The starting design is a 122-residue nanobody (VHH) modelled against the putative 50S ribosomal protein L7Ae from Spiroplasma. All three of its complementarity-determining regions (CDRs) meet a site made of a target β-strand and the helices and loops around it. All structures and binding outcomes described here are computational predictions, not measurements.

Target sequence: MDEKGYNYLGLAMKARKISTGSTLLEQIKKKKVFLVLSVKTMGQTQEKRFSQKCFFYQIPYFNLLNETTLYEKLGINNIKVFGITDINLAKQIIGLITM

Starting binder sequence: QVQLVESGGGSVQPGESLRLSCQASGRTFRYYAMAWYRQAPGKQRELVARIALGQPPIYGDSAWGRFTISRDNTRNTVYLQMTSLNVEDTAVYYCNGLYLELDETLRLISYWGRGTQVTVSS

Numbering is sequential along each chain and follows no antibody scheme. In the binder's CDR1, Arg30 hydrogen-bonds to target Thr98, while Tyr32 rests on target Pro60 and Phe62 and hydrogen-bonds to the backbone of target Tyr61. In CDR2, Arg50 lies against target Phe55 and Leu53 against target Phe62. Binder Gly54 shares a backbone hydrogen bond with target Asn63, and binder Gln55 touches target Tyr61 and bonds to its backbone.

In CDR3, Leu98, Leu100, Leu102 and Leu108 meet target Phe55, Pro60, Ile94 and Gln58, respectively. The backbone of binder Asp103 hydrogen-bonds to target Lys91, and binder Leu106 nestles among target Phe34, Ile87, Lys91 and Ile94. Each round mutates the baseline, meaning the best binder so far, and is judged against it.

In round 1, two mutations are made to the binder: Arg30→Asn + Tyr32→Gly. The predicted outcome is a large decline in binding. The variant cannot be placed reliably on the target, so its contacts are unknown. Glycine removes the ring that covers target Pro60 and Phe62, and asparagine shortens the side chain that reaches target Thr98. Either could contribute, and this round alone does not separate them.

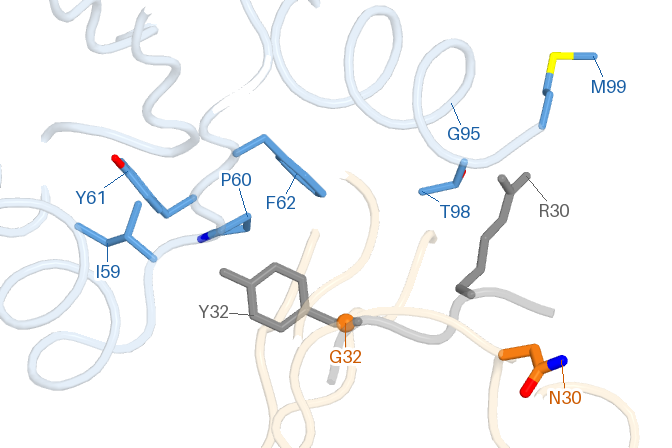
Arg30→Asn + Tyr32→Gly, with old side chains in gray, new ones in orange and target residues, including Pro60, Tyr61, Phe62 and Thr98, in blue. In every panel, a dashed line is a polar contact in that particular model; the discussion ignores those that don't recur across predictions.

For the Leu98→Tyr + Leu102→Val variant of round 2, predicted binding deteriorates. Tyr98 lies against target Phe55, as the leucine does. Val102, one carbon shorter than leucine, gives up the contact with target Ile94 and only grazes target Lys91. Lost hydrophobic packing on this helix is a plausible cause, although a cost from the tyrosine cannot be excluded.

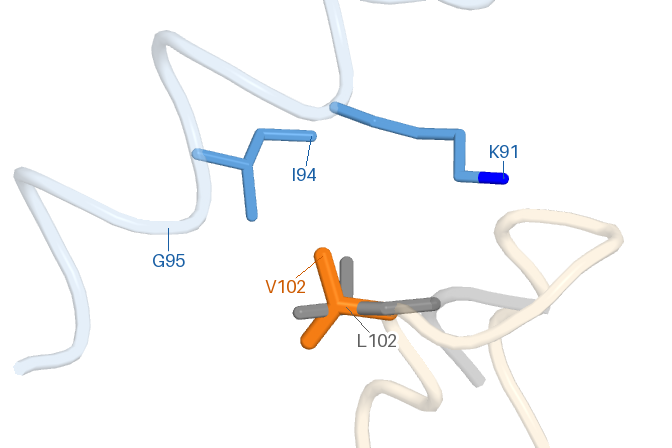
Leu102→Val beside target Lys91, Ile94 and Gly95.

The Tyr32→Leu variant of round 3 is expected to lose much of its affinity. No dependable binding mode emerges. Leucine remains hydrophobic, but it has neither a flat ring to lay over target Pro60 and Phe62 nor a hydroxyl to offer the backbone of target Tyr61. Hydrophobicity alone appears insufficient here.

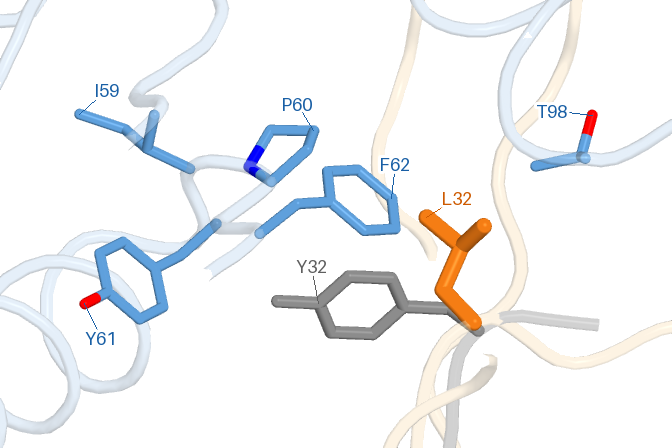
Tyr32→Leu with target Pro60, Tyr61 and Phe62.

In round 4, Tyr32→Ile is predicted to be strongly detrimental to binding. The position of the binder again becomes uncertain. Isoleucine branches closer to the backbone than leucine, yet both fare badly. This suggests that the problem is what they both lack: tyrosine's ring, its hydrogen bond, or the two together.

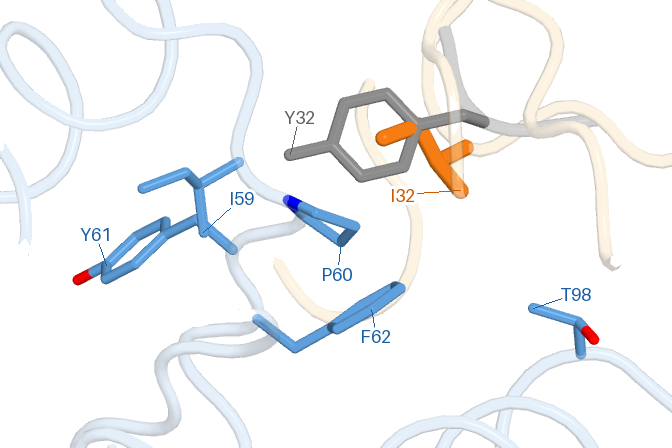
Tyr32→Ile alongside the target segment from Ile59 to Phe62.

When Arg30→Asn is introduced alone in round 5, modelled binding is weakened. The hydrogen bond to target Thr98 disappears, and Asn30 finds no lasting partner, probably because it is too short. Binder Leu102 also loses its contact with target Ile94. The decline is smaller than in round 1, which implies that Tyr32→Gly adds to the damage there.

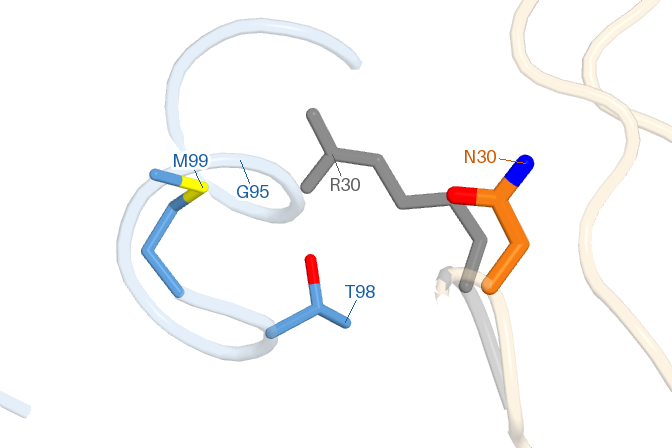
Arg30→Asn near target Gly95, Thr98 and Met99.

Round 6 makes one mutation, Arg30→Lys, and the computed outcome is a decline in binding. Lysine keeps the positive charge, touches target Thr98 and hydrogen-bonds to its backbone. Elsewhere, however, the backbone bond between binder Gly54 and target Asn63 is lost. Charge alone seems unable to replace arginine, whose longer reach may let both parts of the interface engage at once.

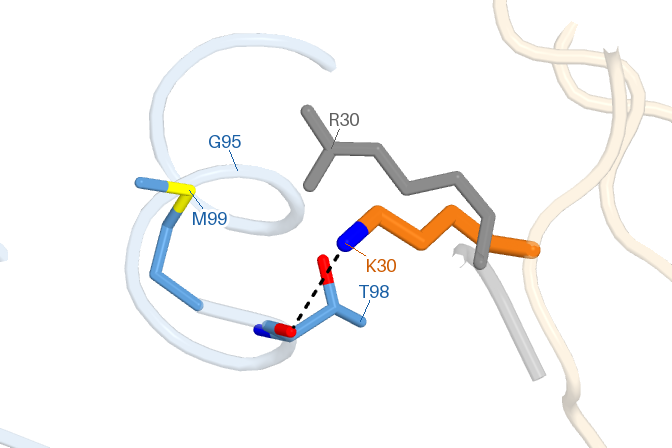
Arg30→Lys with target Gly95, Thr98 and Met99.

For round 7's Leu53→Ile + Leu106→Trp variant, predicted binding deteriorates sharply. The complex is too uncertain for new contacts to be assigned. Tryptophan may be too bulky for the space that Leu106 occupies among target Phe34, Ile87, Lys91 and Ile94, and a β-branched Ile53 may fit less well against target Phe62. Neither mutation is tested alone.

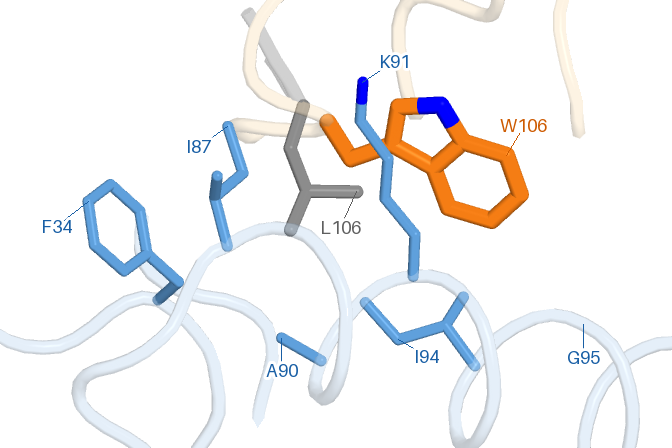
Leu106→Trp with target Phe34, Ile87, Lys91 and Ile94.

The Leu98→Gln variant of round 8 is expected to lose affinity. In the baseline, the leucine lies against target Phe55, whereas the variant has no well-defined placement. A polar amide is probably a poorer partner for that phenyl ring, since burying it costs hydrogen bonds to water.

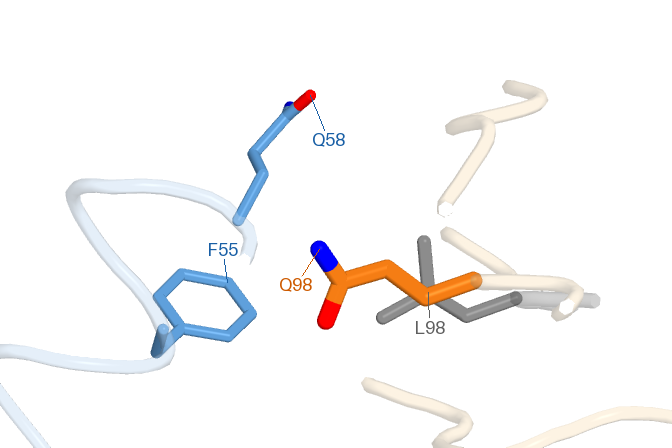
Leu98→Gln beside target Phe55 and Gln58.

In round 9, Gly54→Arg + Leu106→Glu is computed to be highly detrimental to binding. No trustworthy arrangement of the two proteins is obtained. Glutamate would bring a charge into the largely nonpolar surroundings of Leu106, a cost that nearby target Lys91 may not repay. Arginine would add a long, charged side chain where the binder backbone pairs with target Asn63. Their separate effects are unknown.

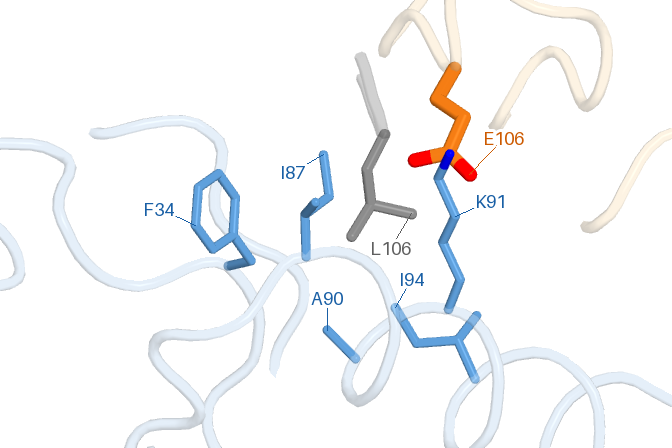
Leu106→Glu, laid onto the earlier design's pose, among target Phe34, Ile87, Lys91 and Ile94.

When Phe29→Ile is introduced in round 10, predicted binding is greatly weakened. Phe29 has no persistent contact with the target, and the variant cannot be positioned with confidence, so contacts do not explain the result. An effect on the shape of CDR1 is possible, whether from losing the ring or from adding a β-branched side chain.

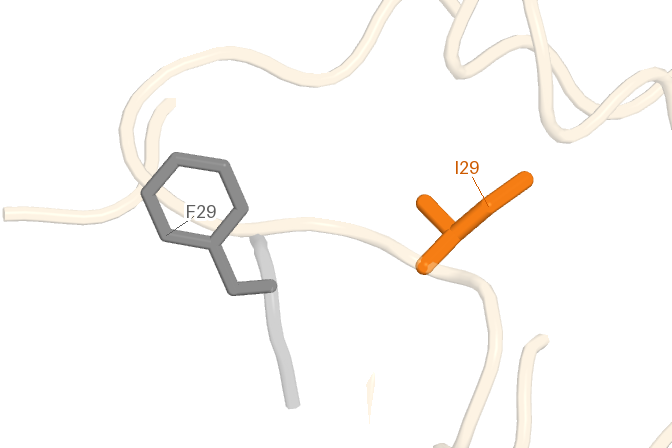
Phe29→Ile, laid onto the earlier design's pose, with no target residue close enough to draw.

The mutation in round 11 is Arg30→Ile, and the predicted outcome is a decline in binding. Isoleucine rests against target Thr98 but cannot reproduce arginine's hydrogen bond. An added contact between binder Tyr32 and target Tyr61 does not make up the difference. With asparagine, lysine and isoleucine all falling short, position 30 appears to benefit from arginine's combination of length and hydrogen-bonding geometry. The starting design is still the baseline.

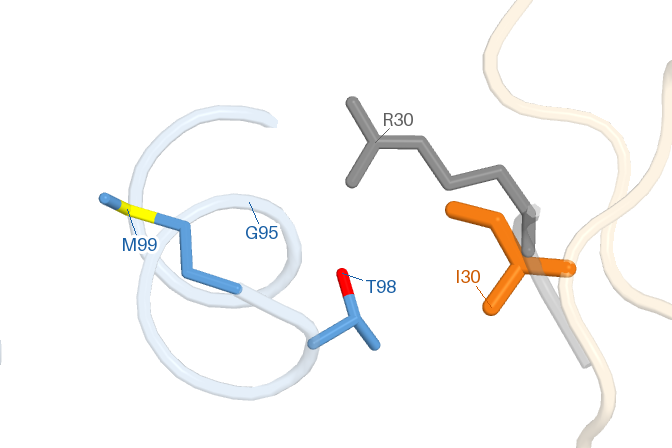
Arg30→Ile near target Gly95, Thr98 and Met99.

For the Phe29→Ser + Gly54→Tyr variant of round 12, predicted binding improves greatly. Tyr54 keeps the backbone bond to target Asn63 and, where glycine has no side chain, sets a ring against target Phe62, Leu64 and Ile97. This nonpolar patch spans the strand and a neighbouring helix and is chemically well suited to an aromatic group. Ser29, unlike the phenylalanine, touches target Thr98 and hydrogen-bonds to its backbone.

Elsewhere, binder Gln55 gains a hydrogen bond to target Ser51, and binder Leu100 shifts from target Pro60 to target Ile94. Both mutations add contacts, so the gain cannot be assigned to either alone, but phenylalanine is evidently not required at position 29 in this setting. The pair is carried forward as the new baseline.

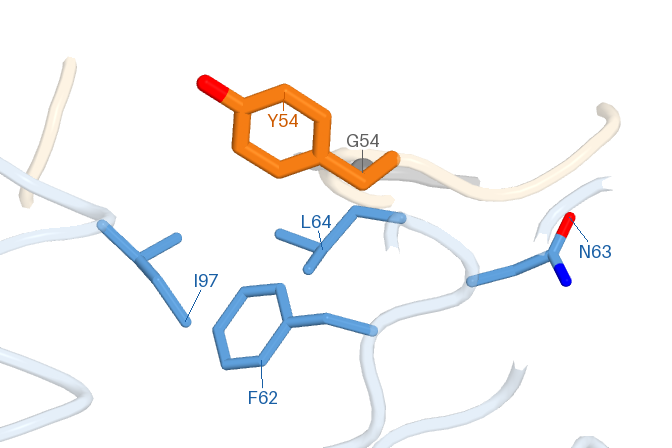
Gly54→Tyr with target Phe62, Asn63, Leu64 and Ile97.

The Tyr31→Pro variant of round 13 is expected to gain affinity. Neither residue at position 31 makes sustained contact with the target, but the neighbouring contacts change. Binder Arg30 gains a hydrogen bond to the backbone of target Ile97 and a backbone-to-backbone bond with target Thr98, while binder Ser29 releases that threonine. Binder Leu100 regains target Pro60. Proline restricts backbone rotation and may hold CDR1 in a shape that presents Arg30 to the end of the target helix. Pro31 joins Ser29 and Tyr54 in the baseline.

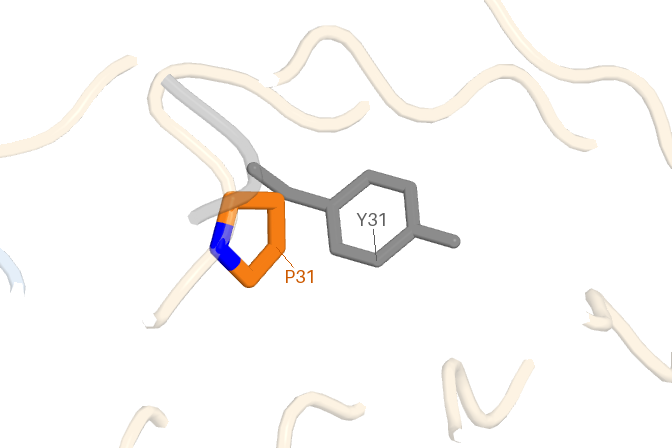
Tyr31→Pro, with no target residue near enough to be shown.

In round 14, Leu102→Trp is predicted to be detrimental to binding. The indole keeps the contact with target Ile94 and extends to target Lys91 and Gly95. However, binder Arg30 loses both of its newly gained hydrogen bonds, and binder Leu106 parts from target Phe34. The larger ring seems to gain local contact at the expense of the fit on either side.

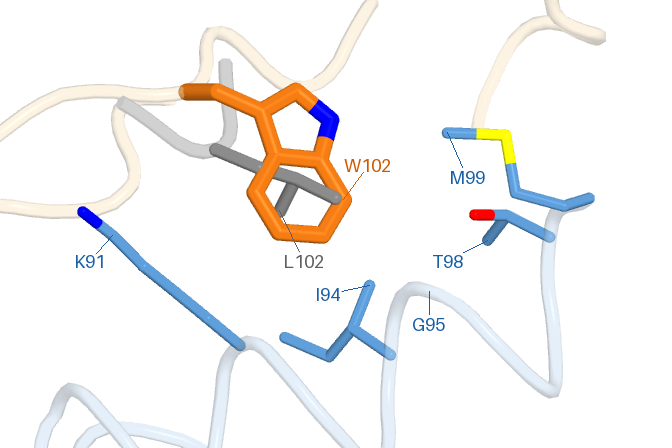
Leu102→Trp beside target Lys91, Ile94, Gly95 and Thr98.

When Leu100→Asn + Leu108→Ile is introduced in round 15, modelled binding is weakened. Asn100 touches target Ile94 instead of target Pro60, while Ile108 keeps target Gln58 and picks up that proline. Binder Leu106 again loses target Phe34. A polar amide against a nonpolar surface, a shift in CDR3, or both could account for the decline. The baseline is unchanged.

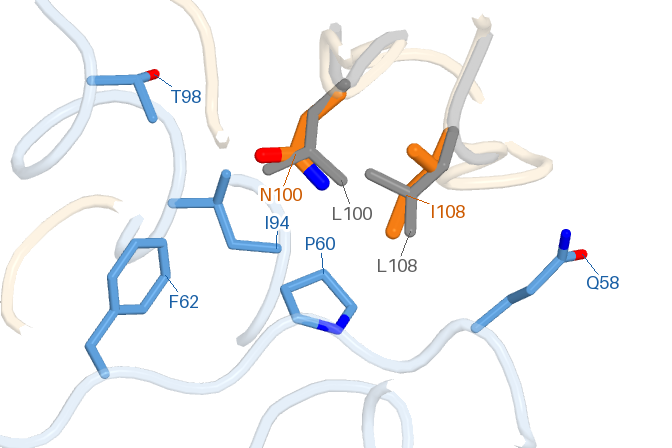
Leu100→Asn + Leu108→Ile with target Gln58, Pro60, Phe62 and Ile94.

Round 16 makes two mutations, Tyr32→Ile + Tyr54→His, and the computed outcome is a large decline in binding. The variant has no reliable pose from which to read contacts. Histidine is smaller and more polar than tyrosine and may cover target Phe62, Leu64 and Ile97 less well. However, Tyr32→Ile is very damaging by itself in round 4, so the histidine's effect remains unresolved.

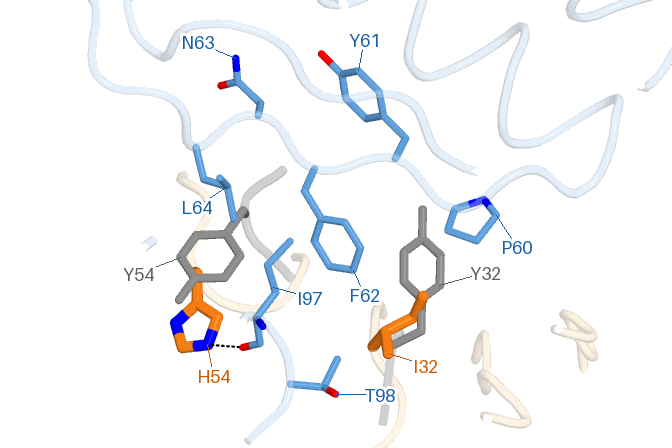
Tyr32→Ile + Tyr54→His with the target segment from Pro60 to Leu64 and target Ile97 and Thr98.

The best design overall is that of round 13, which carries Phe29→Ser + Tyr31→Pro + Gly54→Tyr. It is predicted to bind far better than the starting design, and its interface is modelled with confidence. In that model, binder Pro56 also touches target Glu47, and binder Leu98 is no longer among the steady contacts.

Final binder sequence: QVQLVESGGGSVQPGESLRLSCQASGRTSRPYAMAWYRQAPGKQRELVARIALYQPPIYGDSAWGRFTISRDNTRNTVYLQMTSLNVEDTAVYYCNGLYLELDETLRLISYWGRGTQVTVSS

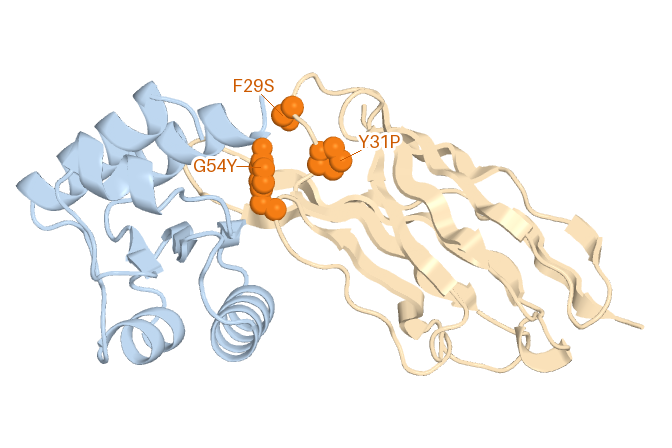
The whole final complex, with the target in pale blue, the binder in pale orange and the side chains that differ from the start as orange spheres.

Against this target, the predictions favor a binder that covers the nonpolar side chains from target Pro60 to Leu64 while hydrogen-bonding to the backbone of the same segment. Binder Tyr32 does both, and every variant that replaces it fares far worse. Binder Tyr54, introduced together with Ser29, extends the aromatic cover to target Ile97, with binder Leu53 and Gln55 engaging the strand on either side. Near target Ile97 and Thr98, the preferred arrangement is arginine at binder position 30, supported by proline at 31.

In CDR3, the predictions favor keeping the medium-sized, nonpolar leucines, notably Leu102 on target Ile94 and Leu106 among target Phe34, Ile87, Lys91 and Ile94. They disfavor aliphatic replacements for binder Tyr32, shorter substitutes for Arg30, isoleucine at 29, glutamine at 98 and tryptophan at 102. Bulk or charge at 106 and a polar residue at 100 also look unfavorable, although that evidence comes only from paired mutations. A larger side chain is best judged across the whole interface, because its new contacts can come at the cost of existing ones.